# Reading a minibinder's interface with a YdhG-like protein

The starting design is an 86-residue helical minibinder that rests its third and fourth helices against a YdhG-like domain-containing protein from unclassified Candidatus Dadabacteria.

Target sequence: MTIDEYMAKVPAGRRGRVEEIMGRTRSWFPDARITIRYRIPTFVIGRNWVSVANQKGYVSVYTCSQEHIAPYIEKHPGIKHGTGCLNFRDRDEIDFGDLMEVVSRALTMKKA

Starting design: MREKIKEKLELLKQTDDIKTQISILSAIASLLKHSEGMAYIIAYNIATNALDFSKYSDYDFRELVDDLIYFLQVILEEEEEEEEEQ

Structure prediction before any mutation:
């Protein structure tokens, strides 16, 4: 599966949001490799990763750690989240300045 | 871990009973807690999200169970493909 094939399967109403998150991530980290892992678009630097997925109820940004998303959820307590995961419903606005911090942590913080 | 996840996936596919599904998802979440691989971290998040929704919406819970079934199947398929390339 390619990125273009993934995007073609994203509903039209969700596609713009997924594209914007991916486009911003590419701009912030132009050296990150973009690939499909487990049928999900994934940005990779070394052993670090961040992924963006369309889900039934929201667009999800997945990271490996709660520490990566903590600054975002402190500033945006109404956002749905899991452990290391931000879930943006269609009515939620995305603060891309704050999302940049999440993505930066996910792609650059050293793993133990 | 693969064998344990495969067992739970098959049990989950065999029932429509919400209480049984909740029990199976709880077991899956316990198995995957503190996992470090991307696939298992995502599966953990789907499972725990479904468990949270089970408190508020049977419809959303059932949709997230279907999402988890699909994602676990993807994990198992990709691990099988890696084994065949050896």

Binder helix 3 lies across the target's strands, with Met38 against target Arg37, Thr42 and Trp49, and Ile42 against target Tyr62. Further along, the binder's Asn45 hydrogen-bonds to the backbone of target Thr83, and its Asn49 to target Tyr58. Helix 4 runs from the target's Lys56 to the loop carrying its Tyr38 and Arg39.

All structures and statements about binding here come from computed predictions of the interface, not from measurement. Each variant makes one swap in the reference, meaning the best design so far, and is compared with it.

## 1. What does Met38Ile do in helix 3?

Met38Ile is predicted to be damaging. Methionine reaches the target's Arg37, Thr42 and Trp49, whereas isoleucine keeps only Trp49, and binder Asp67 also leaves target Lys56. A shorter side chain that branches near the backbone probably cannot span this patch.

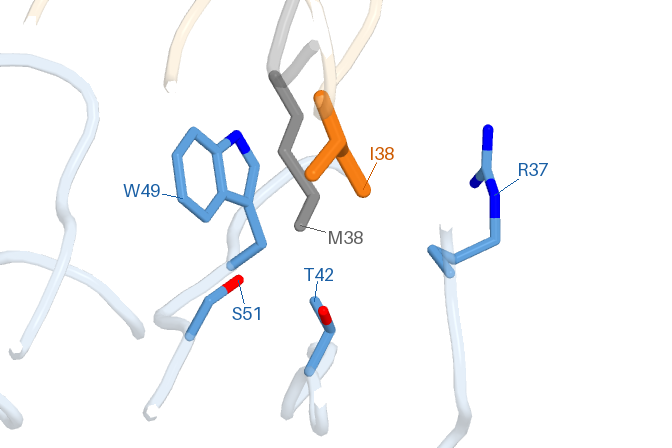
Met38Ile near target Arg37, Thr42, Trp49 and Ser51, with the old side chain gray, the new one orange and target residues blue. Dashes in these pictures mark polar contacts in a single prediction; the description keeps to bonds found in a majority of the models.

## 2. How does Ala39Phe fare, one position along?

The variant is expected to be a weaker binder. Phenylalanine keeps alanine's contact with target Tyr38 and adds Arg37. Extra contact does not ensure a better fit, and the ring may be too bulky here.

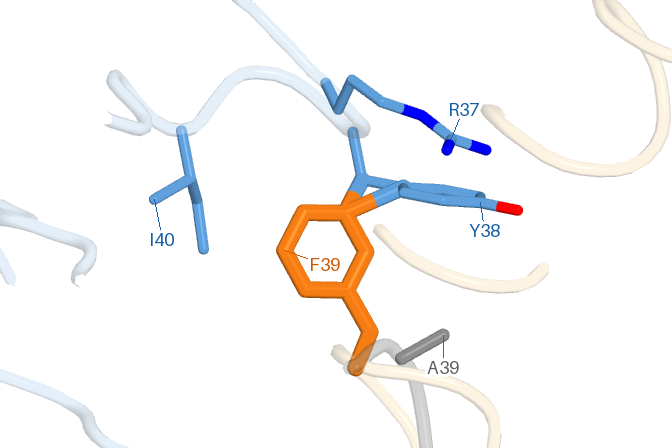
Ala39Phe beside target Arg37, Tyr38 and Ile40.

## 3. What follows from Asn49Lys, later in helix 3?

Predicted affinity is about the same. Asparagine's hydrogen bond to target Tyr58 gives way to lysine packing against that residue, which suggests the bond is dispensable. The starting design remains the reference.

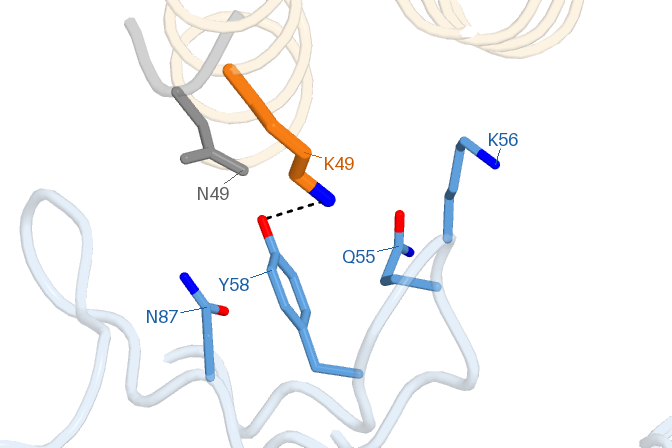
Asn49Lys with target Gln55, Lys56, Tyr58 and Asn87.

## 4. And Asn49Thr at the same position?

Asn49Thr is predicted to bind more tightly and becomes the reference. Threonine gives up the hydrogen bond and only grazes target Tyr58, His81, Gly82 and Asn87. The gains lie nearby: binder Tyr44 now rests on target Thr83, and binder Asn45 adds hydrogen bonds to Thr83 and the Gly84 backbone. A compact residue may let the helix settle against this target loop.

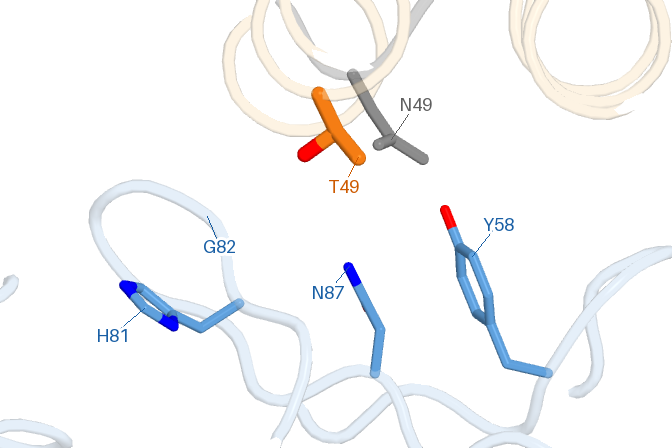
Asn49Thr among target Tyr58, His81, Gly82 and Asn87.

## 5. What happens when Ala39Gly removes a methyl group?

Predicted affinity is lower. Glycine hardly reaches target Tyr38, although binder Met38 and Ile75 move in on it. In helix 4, Asp66 loses target Lys56, while Asp67 loses Gln55 and its bond to the Lys56 backbone. These distant losses may matter more than the methyl itself.

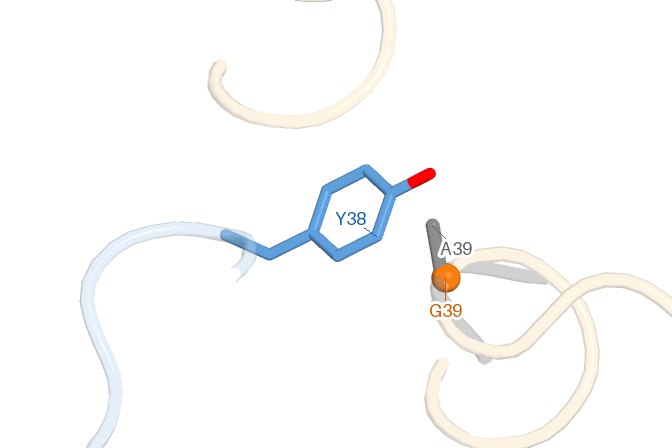
Ala39Gly next to target Tyr38.

## 6. How does Tyr44Trp, a larger ring in helix 3, compare?

Tyr44Trp is predicted to bind more weakly. Either ring lies against target Thr83, and the binder even gains packing, from Asn45 to target Tyr62 and Gly84 and from Ile46 to Tyr62. The contacts do not explain the decline.

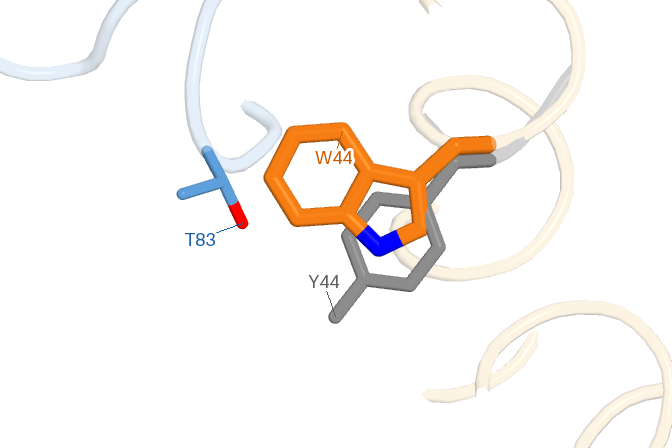
Tyr44Trp beside target Thr83.

## 7. What does Asp60Glu do in helix 4?

This swap is predicted to be advantageous and is carried forward with Thr49. Aspartate forms a salt bridge with target Arg89, while glutamate holds no lasting contact with the target. The interface offers no explanation, though glutamate's greater preference for helices could contribute.

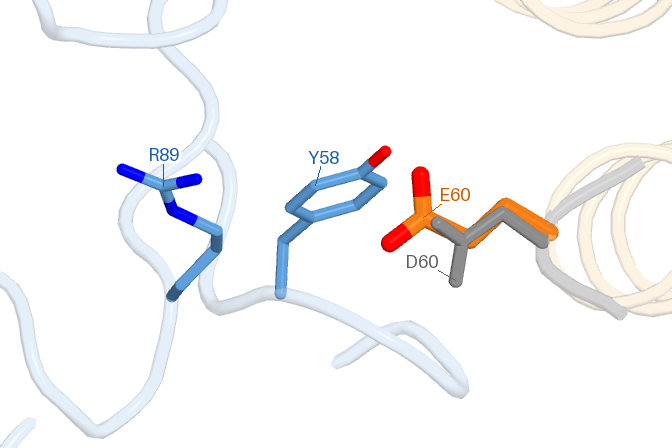
Asp60Glu with target Tyr58 and Arg89.

## 8. Back in helix 3, what comes of Ala39Val?

Predicted affinity is much lower. Valine still touches target Tyr38, but binder Phe71 loses that ring. Binder Asn45 also trades its hydrogen bonds to target Thr83 and the Gly84 backbone for simple packing on Thr83. Together with the phenylalanine result, this suggests little room for anything beyond a methyl.

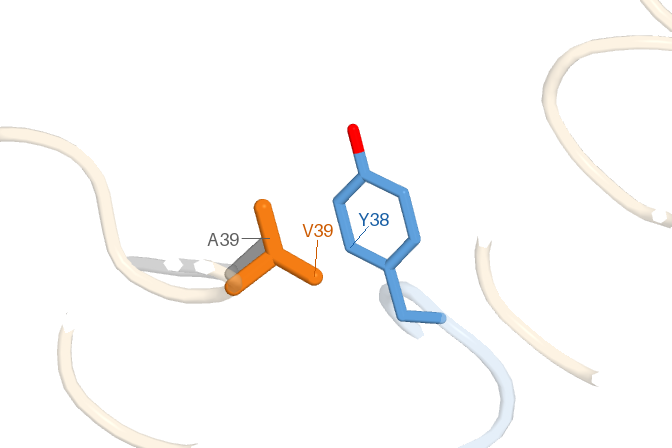
Ala39Val against target Tyr38.

## 9. How does Tyr44Gln fare without the ring?

The variant is expected to be a much weaker binder. Glutamine makes no stable contact where tyrosine rested on target Thr83. Binder Ile41 and Ile42 leave target Trp49, and binder Asn45 loses a bond to Thr83, although binder Tyr70 gains one to target Arg39. Tyrosine's particular shape may help seat helix 3.

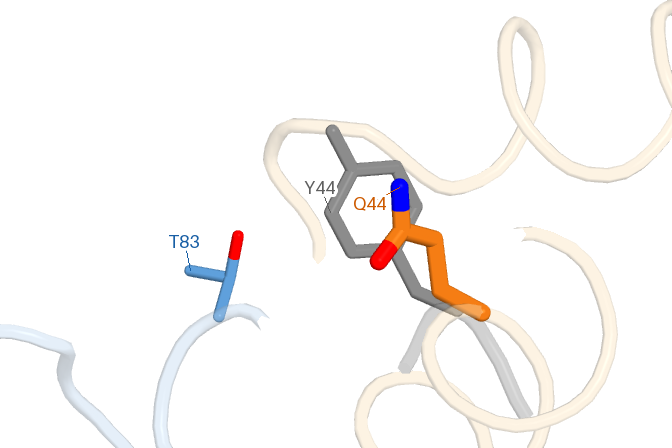
Tyr44Gln near target Thr83.

## 10. What is the effect of Leu64Asp, which adds a charge to helix 4?

Predicted affinity is higher, so Asp64 joins Thr49 and Glu60 in the reference. Leucine only packs against target Tyr58, whereas aspartate both packs and hydrogen-bonds there. At target Lys80, a hydrogen bond from binder Tyr56 replaces packing by binder Phe53. A short acid plausibly suits a tyrosine hydroxyl in a lysine-rich neighborhood.

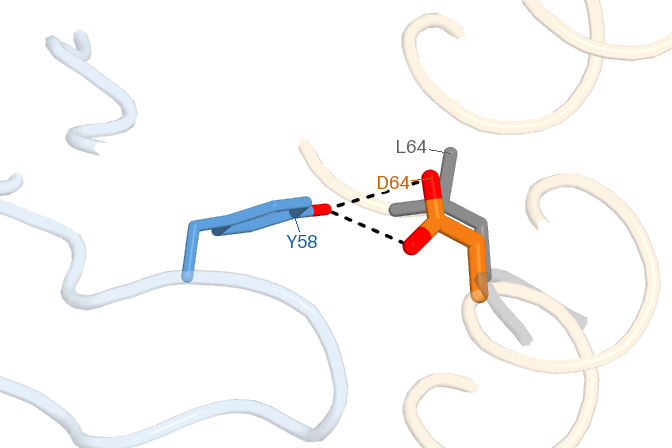
Leu64Asp beside target Tyr58.

## 11. What about Asp67His, a helical turn further on?

Asp67His is predicted to be severely damaging. Aspartate nestles against target Gln55 and Lys56 and bonds to the Lys56 backbone, while histidine has only a hydrogen bond to Gln55. Binder Glu63 gains a salt bridge to Lys56, but binder Asp66 loses its packing there, Asp64 its packing on target Tyr58, and Tyr56 its bond to target Lys80. The small carboxylate seems to anchor this region.

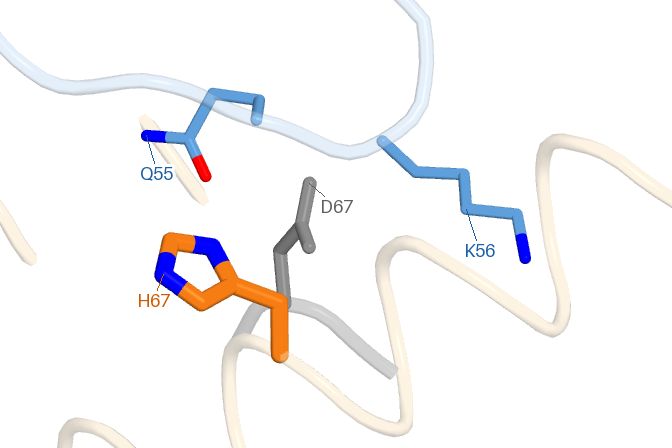
Asp67His with target Gln55 and Lys56.

## 12. How does Met38Leu compare in helix 3?

Met38Leu is predicted to be tolerated, with no clear gain, so methionine stays. Leucine loses target Thr42 but holds Arg37 and Trp49, and binder Ile75 picks up target Tyr38. Branching further from the backbone than isoleucine may preserve enough reach.

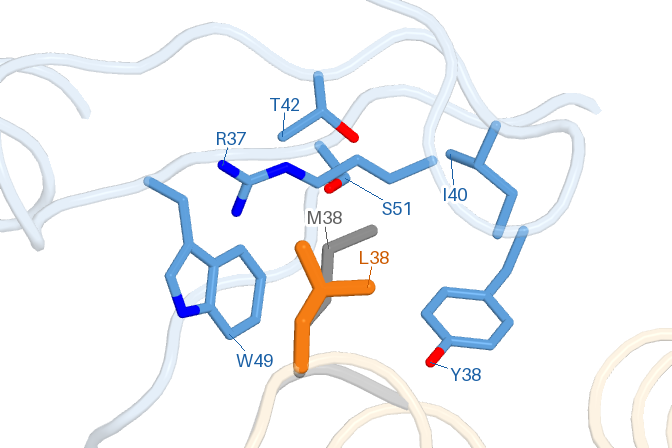
Met38Leu among target Arg37, Tyr38, Ile40, Thr42, Trp49 and Ser51.

## 13. What does Tyr44Gln do now that Asp64 is present?

It again scores far below the reference in predicted binding. This time glutamine does touch target Thr83, so the contacts leave the drop unexplained. Since tryptophan also touches Thr83 and falls short, proximity alone is apparently not enough.

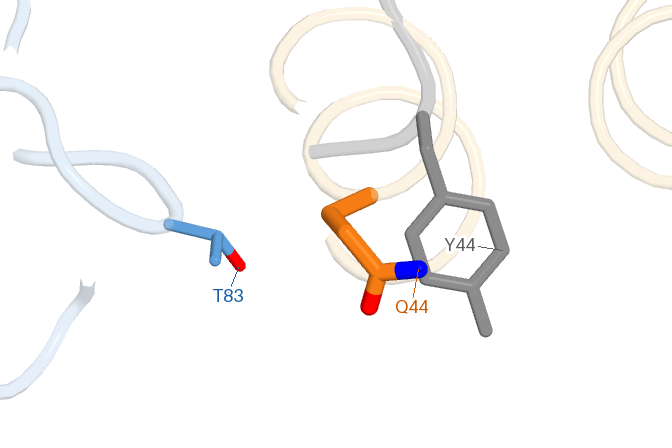
Tyr44Gln near target Thr83, with the old binder laid onto the new pose.

## 14. What results from Ile42Phe in the middle of helix 3?

The variant is predicted to bind far more weakly. Phenylalanine retains isoleucine's contacts with target Ile40, Trp49 and Tyr62 and adds Ser51, but binder Ile41 loses Trp49. The rigid ring probably overfills a hydrophobic site that isoleucine already fits.

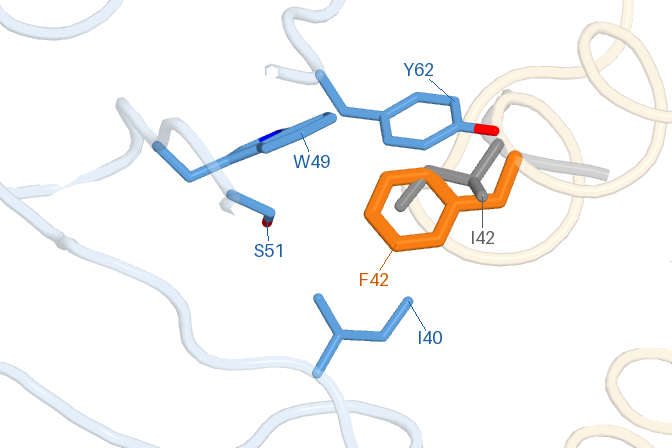
Ile42Phe among target Ile40, Trp49, Ser51 and Tyr62.

## 15. How does Ala39Gly behave in the current reference?

Here predicted affinity is essentially unchanged, and alanine stays. Glycine again only skims target Tyr38, with binder Met38 and Ile75 closing in, and binder Ile42 loses target Ile40. Unlike before, the contacts with target Gln55 and Lys56 survive, so glycine's cost appears to depend on the rest of the design.

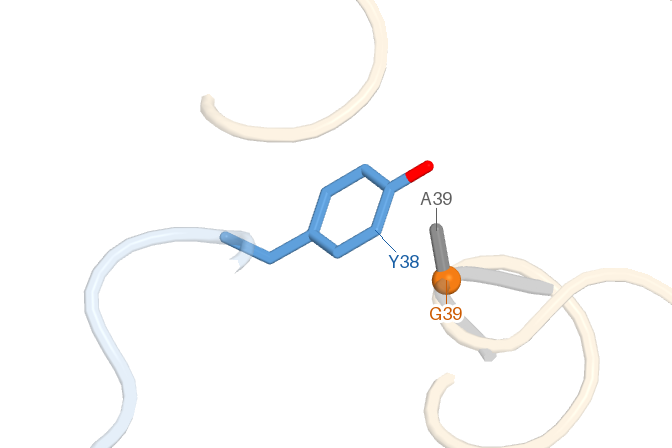
Ala39Gly beside target Tyr38.

## 16. What does trimming helix 3 with Ile41Val do?

The variant scores level with the reference in predicted binding and is not kept. Valine stays on target Trp49 but no longer reaches target Cys64, suggesting that the Cys64 contact contributes little.

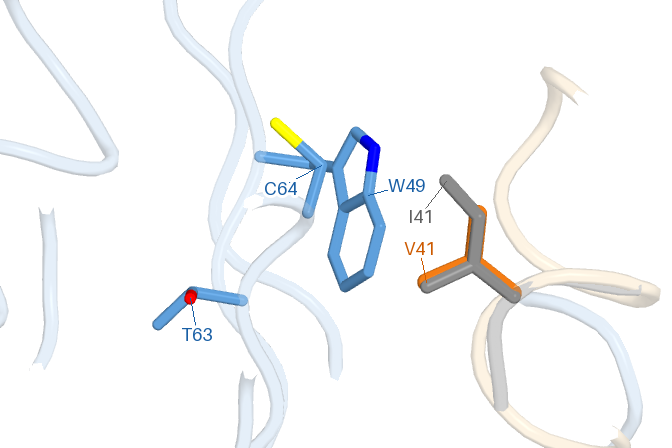
Ile41Val with target Trp49, Thr63 and Cys64.

## 17. How does helix 4 respond to Asp67Pro?

Predicted affinity is far lower. Proline scarcely meets target Gln55 and Lys56 and loses the backbone hydrogen bond. Binder Asp66 loses its packing and salt bridge with Lys56, and at target Lys80 binder Phe53 displaces binder Tyr56. As with histidine, the aspartate anchor is gone, and proline may also distort the helix.

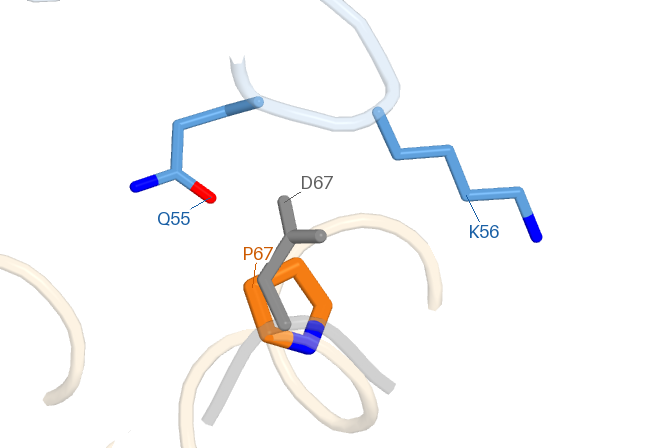
Asp67Pro near target Gln55 and Lys56.

## 18. What happens when Asp64Lys reverses a charge?

Asp64Lys is expected to be a much weaker binder. Lysine still packs against and hydrogen-bonds to target Tyr58, yet binder Ile41 and Ile42 lose target Trp49, and binder Tyr44 loses target Thr83. With aspartate ahead of both leucine and lysine, charge may matter beyond the hydrogen bond, perhaps because target Lys56 is close.

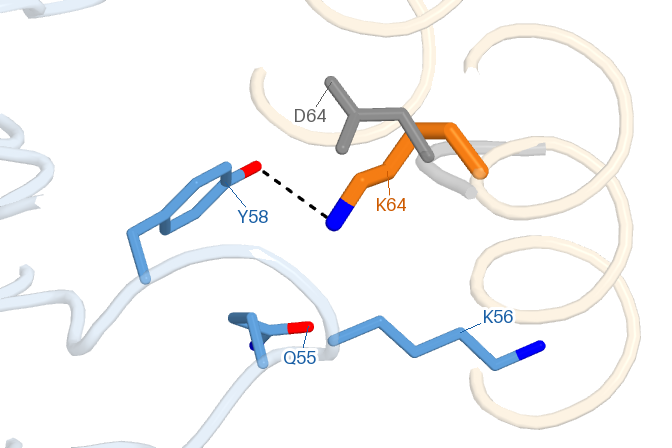
Asp64Lys with target Gln55, Lys56 and Tyr58.

## 19. What does Glu78Lys do late in helix 4?

This charge reversal is predicted to be tolerated, and the reference stands. Lysine keeps the packing on target Tyr38 but loses glutamate's bond to its backbone. New contacts, from binder Asn45 to the target Cys85 backbone and from binder Phe53 to target Lys80, may compensate.

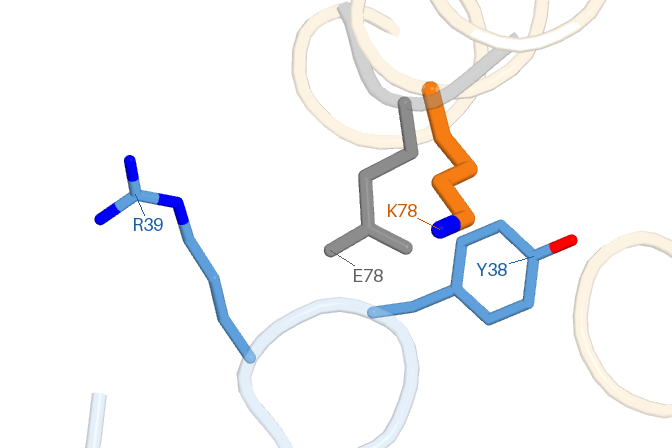
Glu78Lys beside target Tyr38 and Arg39.

## What this target wants from a binder

The best design is the variant from trial 10, carrying Asn49Thr, Asp60Glu and Leu64Asp. It is predicted to bind far more tightly than the start, with a confidently modelled interface.

Final design: MREKIKEKLELLKQTDDIKTQISILSAIASLLKHSEGMAYIIAYNIATTALDFSKYSDYEFREDVDDLIYFLQVILEEEEEEEEEQ

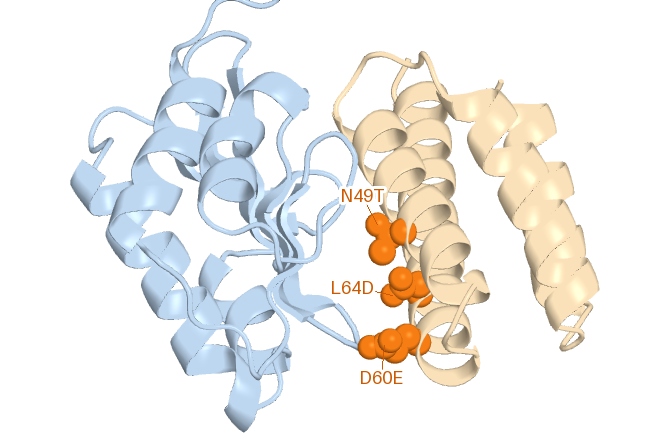
The final complex, with the target pale blue, the binder pale orange and side chains that differ from the start shown as orange spheres.

In helix 3, the predictions favor well-fitted hydrophobic side chains over the target's Ile40, Trp49 and Tyr62: methionine or leucine at binder position 38, isoleucine or valine at 41, and isoleucine at 42. Alanine is the safest choice at 39, facing target Tyr38. Toward the target's Thr83 loop, they favor tyrosine at 44 and a compact threonine at 49, with binder Asn45 supplying hydrogen bonds.

In helix 4, they favor aspartates at 64 and 67, facing target Tyr58, Gln55 and Lys56, and glutamate at 60 despite its lack of steady contact. Binder Phe71, Val74 and Glu77 hold the target's Tyr38 and Arg39 region, but like Asn45 they go untested. Position 78 accepts either charge.

The predictions argue against isoleucine at binder position 38, extra bulk at 39 or 42, tryptophan or glutamine at 44, lysine at 64, and histidine or proline at 67. Throughout, they reward a side chain that preserves its neighbors' fit more reliably than one that simply touches more of the target.